Scientist: What surface does this minibinder cover? The target is a VRR-NUC domain containing protein from an uncultured Caudovirales phage.

Target sequence: MVTTVSEHLEQARVVMWFRQTYPDTLIFAIPNGGLRFKSQALKLKVEGVVPGIPDLFIPAWRVWVEMKKAKGGVLSKEQQLMIKYLQSVNYCVIVGHGAEDAINQLRNQHEIMQRLQAL

Starting binder: NLREEIDRLFELLEDIKDSGNIDFRDDIEQQAARIVEKLDSESELSYLMQILRQFAGKLAEKFPDKREEIDDQADEIKERVAKEFEKKIEENQ

In silico complex, binder last:
């Protein structure tokens, strides 16, 4: 995915907040874009880059995060199919429309995990 | 609202765990249907699916001789929930 400057900043805000809030839990980004030349995009594809993979992954939570603009963010067909696939193999996928929305959903996910552990 | 329905789901899950009554499909499906009526997005659906998946896993750990029955019910609930959400999306178009 190619992100705009404002989407890049929103993603960085989510990562910074997450690391501050959950310092012992890994979150990392999947670098899926920004290439200007088609030959470089082809090389990355044969090296295993997959269109539609979400922007961030939290392994311990089994949660993927797709970052979108706060307004007007639309999932591509490739992203929709990837989300459906990831859900079918028991991952949670959060689609965050801006950093504030993504952060709220991640807080909710952590709360649910805690409630399930307490059962 | 959605939070209230999620709270009711967790109350039901706690009752199932405490009682050991692993014949839970109909009860959870009814509560899940009320939740689906309140869902607005794929992210919220995935959240419900995560609750169901993790509960089934925890219940199967507690009653390992019933793992297949627990997993089968959880799979049926998830399939039903996915179909109900899909129907809701079609009706809202």
């Amino acid at each position: 995915m190619v992100t705009t400057v404002s989407e890049h900043l929103e993603q960085a805000r989510v990562v910074m907040w997450f690391r501050q809030t959950y310092p012992d839990t890994l979150i990392f980004a999947i670098p899926n874009g920004g290439l200007r030349f088609k030959s470089q995009a082809l090389k990355l594809k044969v090296e295993g880059v997959v269109p539609g993979i979400p922007d961030l992954f939290i392994p311990a939570w089994r949660v993927w995060v797709e970052m979108k603009k706060a307004k007007g963010g639309v999932l591509s067909k490739e992203q929709q199919l990837m989300i459906k696939y990831l859900q079918s193999v028991n991952y949670c996928v959060i689609v965050g429309h801006g950093a504030e929305d993504a952060i709220n959903q991640l807080r909710n996910q952590h709360e649910i995990m805690q409630r399930l552990q307490a059962l | 609202n959605l939070r209230e329905e999620i709270d009711r789901l967790f109350e039901l899950l706690e009752d199932i765990k405490d009682s050991g009554n692993i014949d839970f499909r109909d009860d959870i499906e009814q509560q899940a249907a009320r939740i689906v009526e309140k869902l607005d997005s794929e992210s919220e659906l995935s959240y419900l699916m995560q609750i169901l998946r993790q509960f089934a896993g925890k219940l199967a750990e507690k009653f390992p001789d019933k793992r297949e029955e627990i997993d089968d019910q959880a799979d049926e609930i998830k399939e039903r929930v996915a179909k109900e959400f899909e129907k809701k999306i079609e009706e809202n178009q």

Colleague: It covers the target's C-terminal helix and a neighbouring strand and loop, using mainly its own first and third helices. The structures and binding effects here all come from computation, not measurement.

Scientist: With the starting design as the reference, what does the binder mutation F10K do? Phe10, in the first helix, rests against target Ile112, Arg115 and Leu116.

Colleague: It is expected to reduce affinity, and the candidate has no reliable modelled pose. Lysine probably suits this spot poorly because it brings a positive charge near two hydrophobic side chains and an arginine.

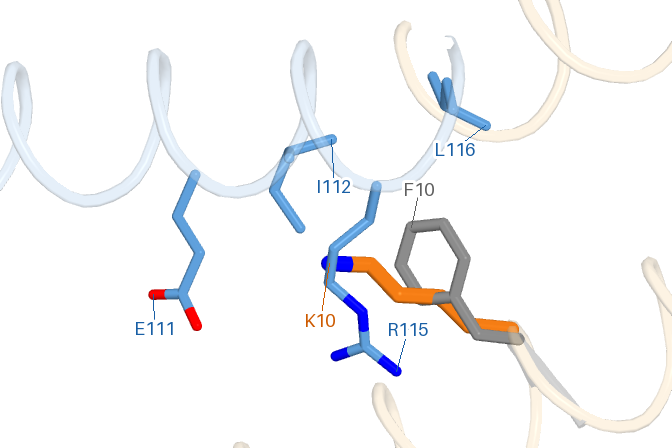
F10K overlaid on the reference pose near target Glu111, Ile112, Arg115 and Leu116, with the old side chain gray, the new one orange and target residues blue. Only one of the repeated predictions is pictured each time, with dashes for its possible hydrogen bonds; only those that persist from model to model count as bonds in the text.

Scientist: What about F10M with R3Y? Arg3, in the same binder helix, forms a salt bridge with target Glu111.

Colleague: Predicted binding is essentially unchanged, so the reference stays. Met10 keeps the ring's three target partners, while Tyr3 trades the salt bridge for a hydrogen bond to target Asn108. Methionine seems a workable hydrophobic substitute, though the two effects could offset each other.

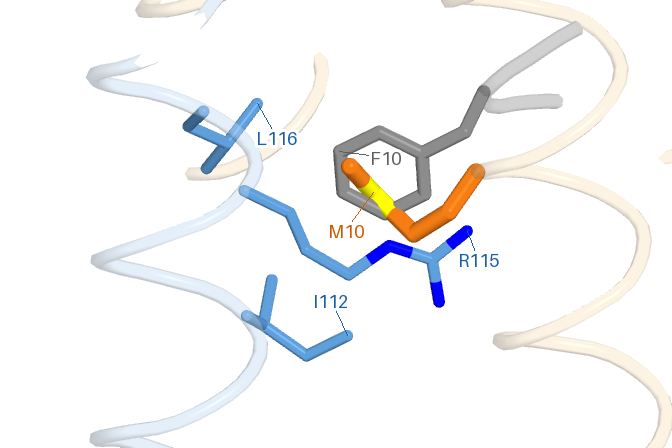
F10M beside target Ile112, Arg115 and Leu116.

Scientist: And S43T? Ser43, in the binder's third helix, only grazes target Val93, Ile94, Val95 and Gln105.

Colleague: The modelled interaction gets stronger, and this becomes the reference. Thr43 hydrogen-bonds to the target backbone at Val93 and Val95 and lies against Ile94. Threonine keeps the hydroxyl and adds a methyl group, which likely helps seat it on the strand.

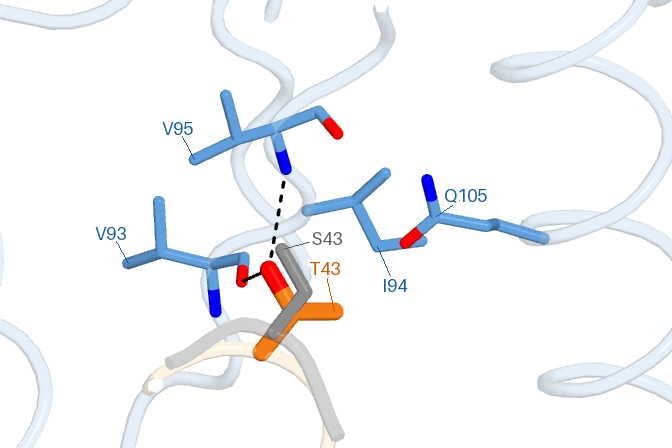
S43T with target Val93, Ile94, Val95 and Gln105.

Scientist: How does L13E with F55I fare? Binder Leu13, in the first helix, contacts target Leu119, and Phe55, in the third, brushes target Leu116 and Leu119.

Colleague: The pair is predicted to be severely damaging, with no dependable pose. A charge among leucines or the loss of a bulky ring could disturb the interface or the binder's fold, but neither mutation can be singled out.

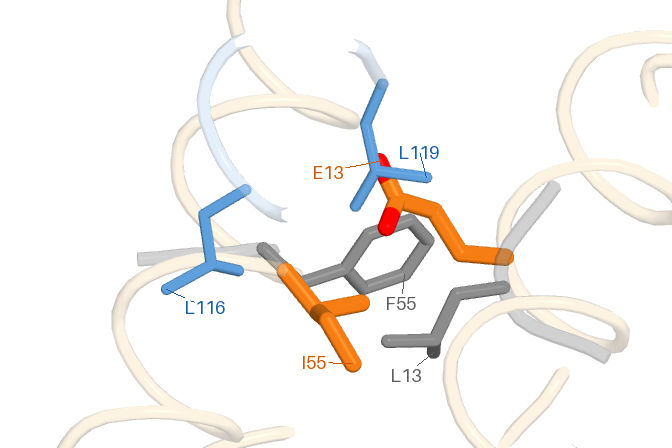
F55I and L13E overlaid on the reference pose near target Leu116 and Leu119.

Scientist: Take R53L. Arg53, in the binder's third helix, touches target Asn90 and sits close to the like charge of target Arg62.

Colleague: Predicted binding is reduced. Leu53 still touches Asn90, though binder Lys17 loses a hydrogen bond to the target's Leu119 backbone. The contacts give no clear explanation; perhaps this polar loop favors a polar neighbour.

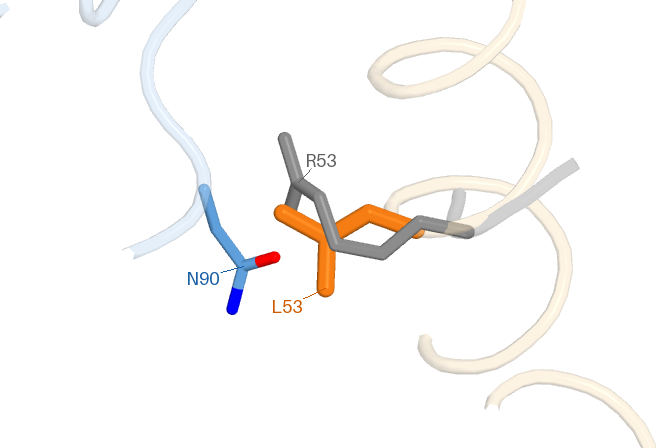
R53L next to target Asn90.

Scientist: What does Q50H do? Gln50, in that same binder helix, hydrogen-bonds to target Gln109.

Colleague: The modelled interaction gets weaker. His50 makes only glancing contact with target Gln109, Ile112 and Leu116. Its small polar ring apparently gives up the hydrogen bond without gaining useful packing.

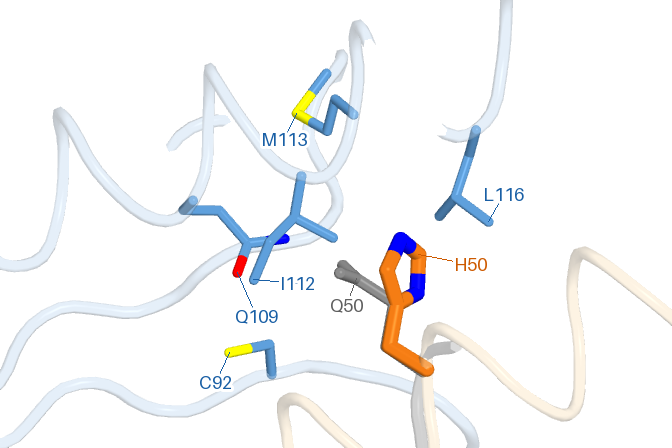
Q50H among target Cys92, Gln109, Ile112, Met113 and Leu116.

Scientist: And L13I, where the binder's leucine meets target Leu119?

Colleague: That is expected to reduce affinity. Ile13 keeps the contact, so the cause is unclear. Branching next to the backbone may fit this helical position less well.

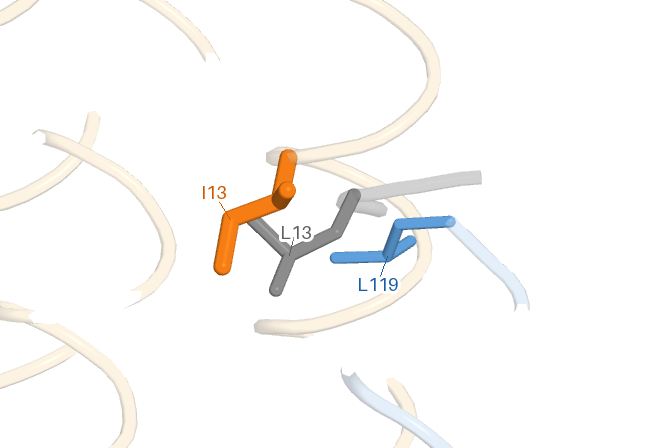
L13I beside target Leu119.

Scientist: What about F10E? In the current reference, Phe10 lies against target Arg115, Leu116 and Leu119.

Colleague: Predicted binding is sharply reduced, and the pose becomes uncertain. Glutamate could in principle pair with Arg115, but both charges fare poorly here, which suggests the patch needs hydrophobic cover.

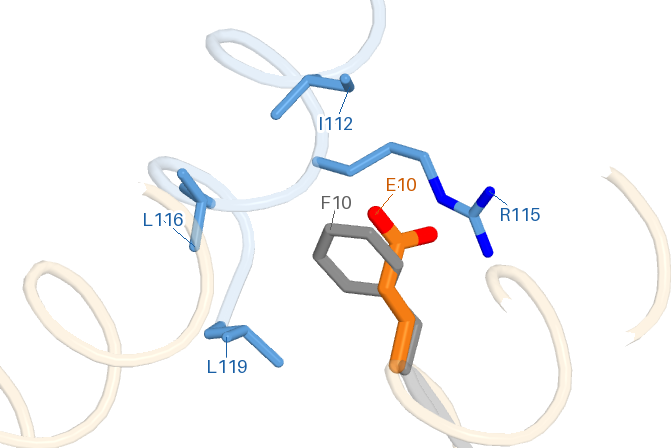
F10E overlaid on the reference pose near target Ile112, Arg115, Leu116 and Leu119.

Scientist: How about E42A? Glu42, early in the binder's third helix, skims target Lys84 and Gln87.

Colleague: It is predicted to be tolerated, without displacing the reference. Ala42 retains a faint contact with Gln87. The glutamate seems to contribute little in this design.

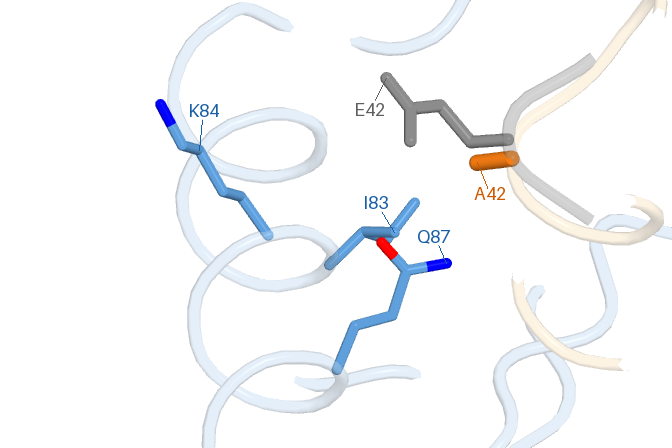
E42A near target Ile83, Lys84 and Gln87.

Scientist: And Q50F, replacing the glutamine that hydrogen-bonds to target Gln109?

Colleague: This is expected to enhance affinity greatly, and it becomes the reference. Phe50 nestles against target Cys92, Gln109, Met113 and Leu116, while binder Ser46 gains a hydrogen bond to the target's Val93 backbone. A large nonpolar ring probably fills the space between strand and helix as glutamine and histidine cannot, outweighing the lost bond.

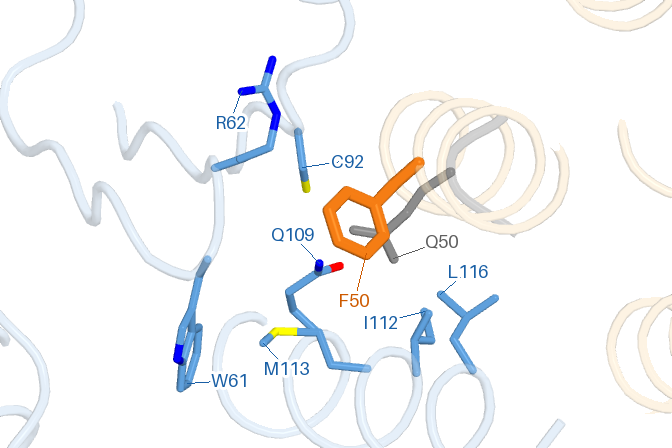
Q50F with target Trp61, Arg62, Cys92, Gln109, Ile112, Met113 and Leu116.

Scientist: What happens with L45K and Y47Q, both in the binder's third helix? Leu45 grazes target Gln87. Tyr47 hydrogen-bonds to the target's Gln105 backbone and leans on its Asn108, Gln109 and Ile112.

Colleague: Together they are predicted to be advantageous, and the reference now carries both. Lys45 hydrogen-bonds to Gln87, as does binder Glu42. Gln47 hydrogen-bonds to Asn108 and Gln109 while still touching Ile112. Polar ends plausibly suit these target amides, though the credit cannot be divided.

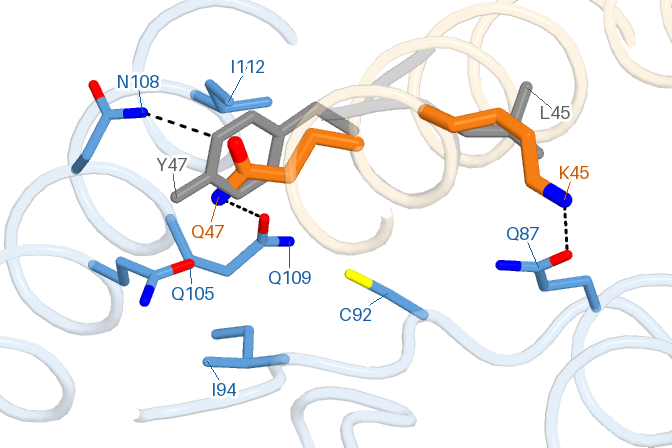
Y47Q and L45K with target Gln87, Cys92, Ile94, Gln105, Asn108, Gln109 and Ile112.

Scientist: Consider L13V with Q47T. Leu13 touches target Leu119, and Gln47 has the contacts you just described.

Colleague: The modelled interaction gets much weaker. Val13 has no lasting hold on the target, and Thr47 keeps Gln109 and Ile112 but loses Asn108. Both replacements are shorter and branch near the backbone, so lost reach or poorer helix fit at either site could be responsible.

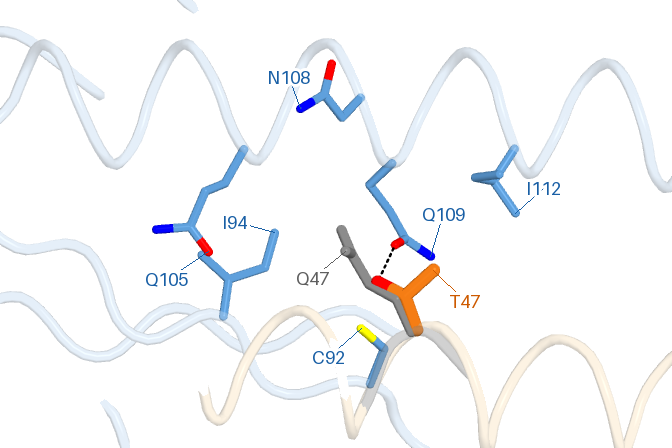
Q47T near target Cys92, Ile94, Gln105, Asn108, Gln109 and Ile112.

Scientist: And V36T with R53Q? Val36, in the binder's second helix, makes no consistent target contact, while Arg53 now hydrogen-bonds to target Asn90.

Colleague: Predicted binding is about the same, and the reference stands. Thr36 stays out of the interface, and Gln53 touches Asn90 without the hydrogen bond. That bond appears dispensable when the replacement is polar.

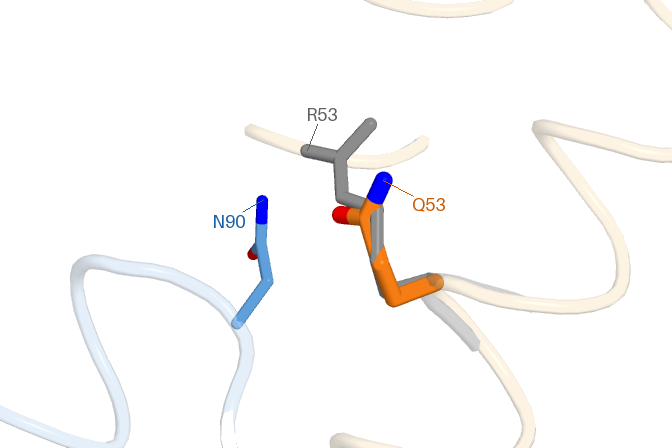
R53Q beside target Asn90.

Scientist: What about K38E? Lys38, also in the binder's second helix, has no regular target partner.

Colleague: The charge reversal is predicted to be tolerated and is not carried forward. Glu38 finds no partner either, which probably explains the indifference.

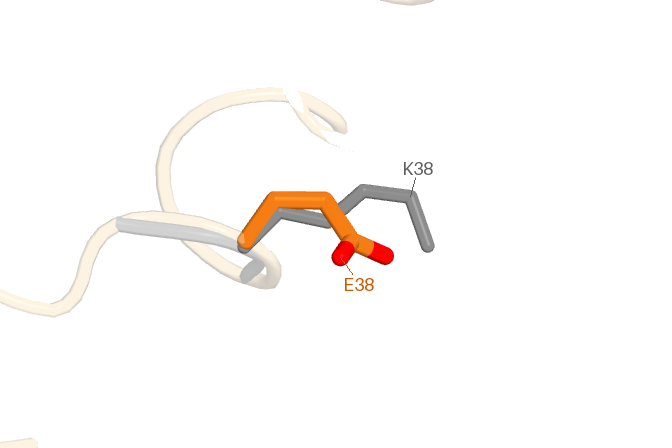
K38E, with no target residue near enough to be drawn.

Scientist: How about E14K with Q54M? Glu14, in the binder's first helix, brushes target Leu119, and Gln54, in the third, rests on target Leu116.

Colleague: The modelled interaction holds steady, as does the reference. Both new residues keep those contacts, although binder Ile51 loses touch with Leu116. Methionine seems to offer little beyond what glutamine's carbon chain already supplies.

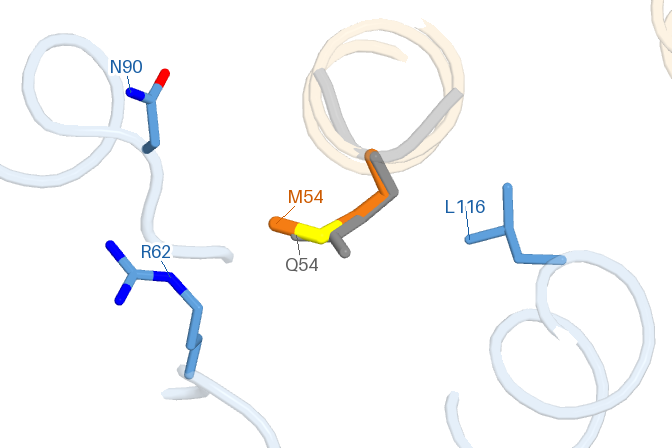
Q54M with target Arg62, Asn90 and Leu116.

Scientist: And S46V? Ser46, in the binder's third helix, lies against target Cys92 and Val93 and hydrogen-bonds to the target's Gln87 and Val93 backbone.

Colleague: It is expected to reduce affinity substantially. Val46 only touches Gln87, and binder Glu42 and Lys45 lose their hydrogen bonds to that residue too. Valine lacks the hydroxyl and is bulkier, so it probably disrupts the close fit against the strand.

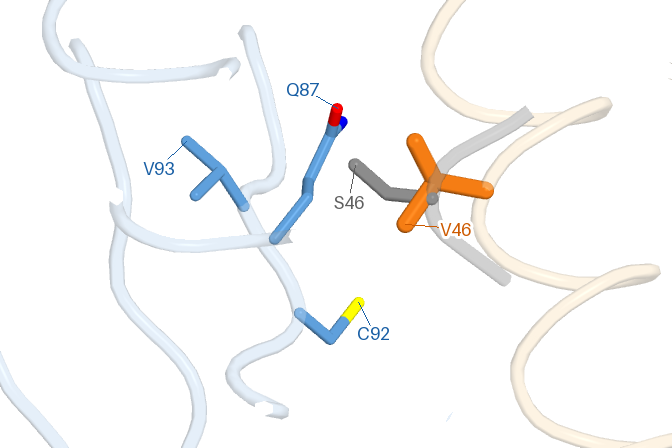
S46V near target Gln87, Cys92 and Val93.

Scientist: What does R53Q do alone, replacing the arginine bonded to target Asn90?

Colleague: Predicted binding is effectively unchanged, so the reference keeps arginine. Gln53 again touches Asn90 without bonding to it. Given leucine's showing in an earlier reference, polarity may matter more here than charge.

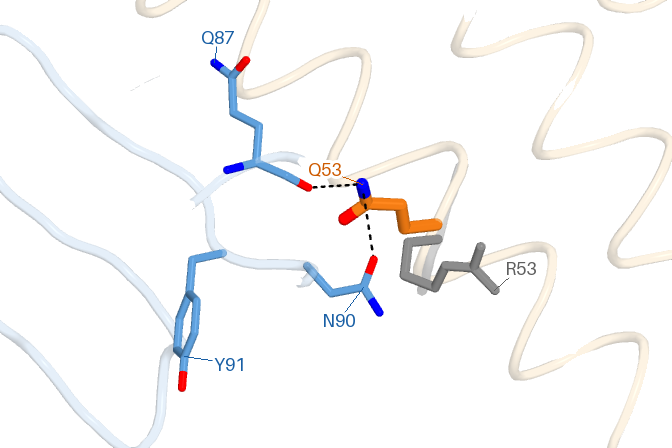
R53Q with target Gln87, Asn90 and Tyr91.

Scientist: And E14K alone, where the glutamate skims target Leu119?

Colleague: It is predicted to be neutral and is not adopted. Lys14 makes the same light contact, so this position seems too peripheral for its charge to count.

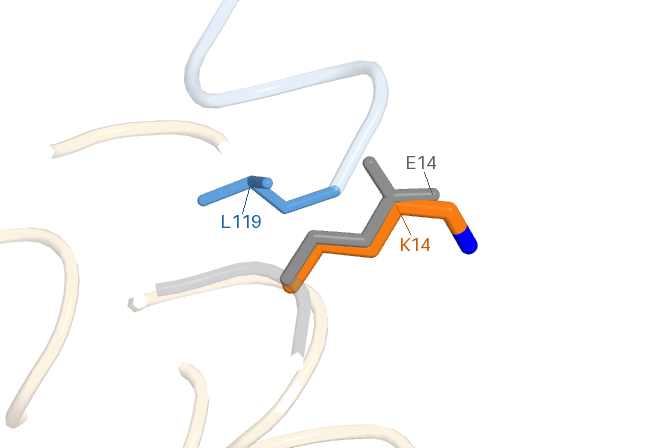
E14K beside target Leu119.

Scientist: Which design comes out best overall?

Colleague: The one carrying S43T, L45K, Y47Q and Q50F. Its predicted binding is greatly improved over the start, and its interface is modelled with confidence.

Final binder: NLREEIDRLFELLEDIKDSGNIDFRDDIEQQAARIVEKLDSETEKSQLMFILRQFAGKLAEKFPDKREEIDDQADEIKERVAKEFEKKIEENQ

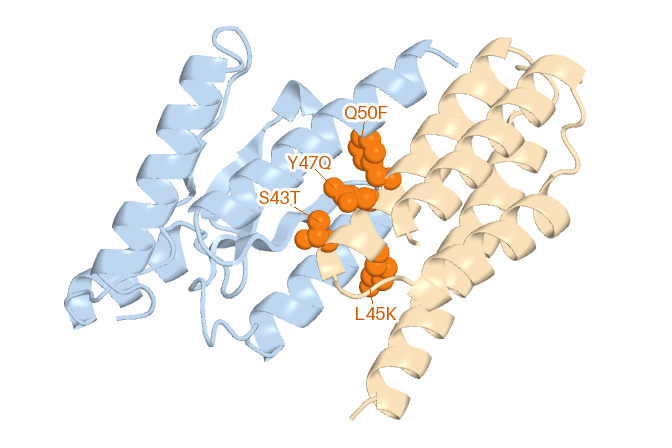
The whole final complex, with the target pale blue, the binder pale orange and side chains that differ from the start as orange spheres.

Scientist: So what does this target want from a binder?

Colleague: The predictions favor hydrophobic cover along the target's C-terminal helix: phenylalanine at binder position 50, against target Cys92, Met113 and Leu116, a large nonpolar residue at 10, and leucine at 13, against target Leu119. Along the target strand they favor small hydroxyl side chains, namely binder Thr43 and Ser46, which bond to its backbone. Around the target's amides they favor binder Lys45 and Gln47 as a pair, with arginine or glutamine at 53. Binder positions 14 and 38 appear to accept either charge. They argue against a charge at 10, isoleucine at 13, valine at 46, histidine at 50 and leucine at 53, and against the pairs L13E with F55I and L13V with Q47T.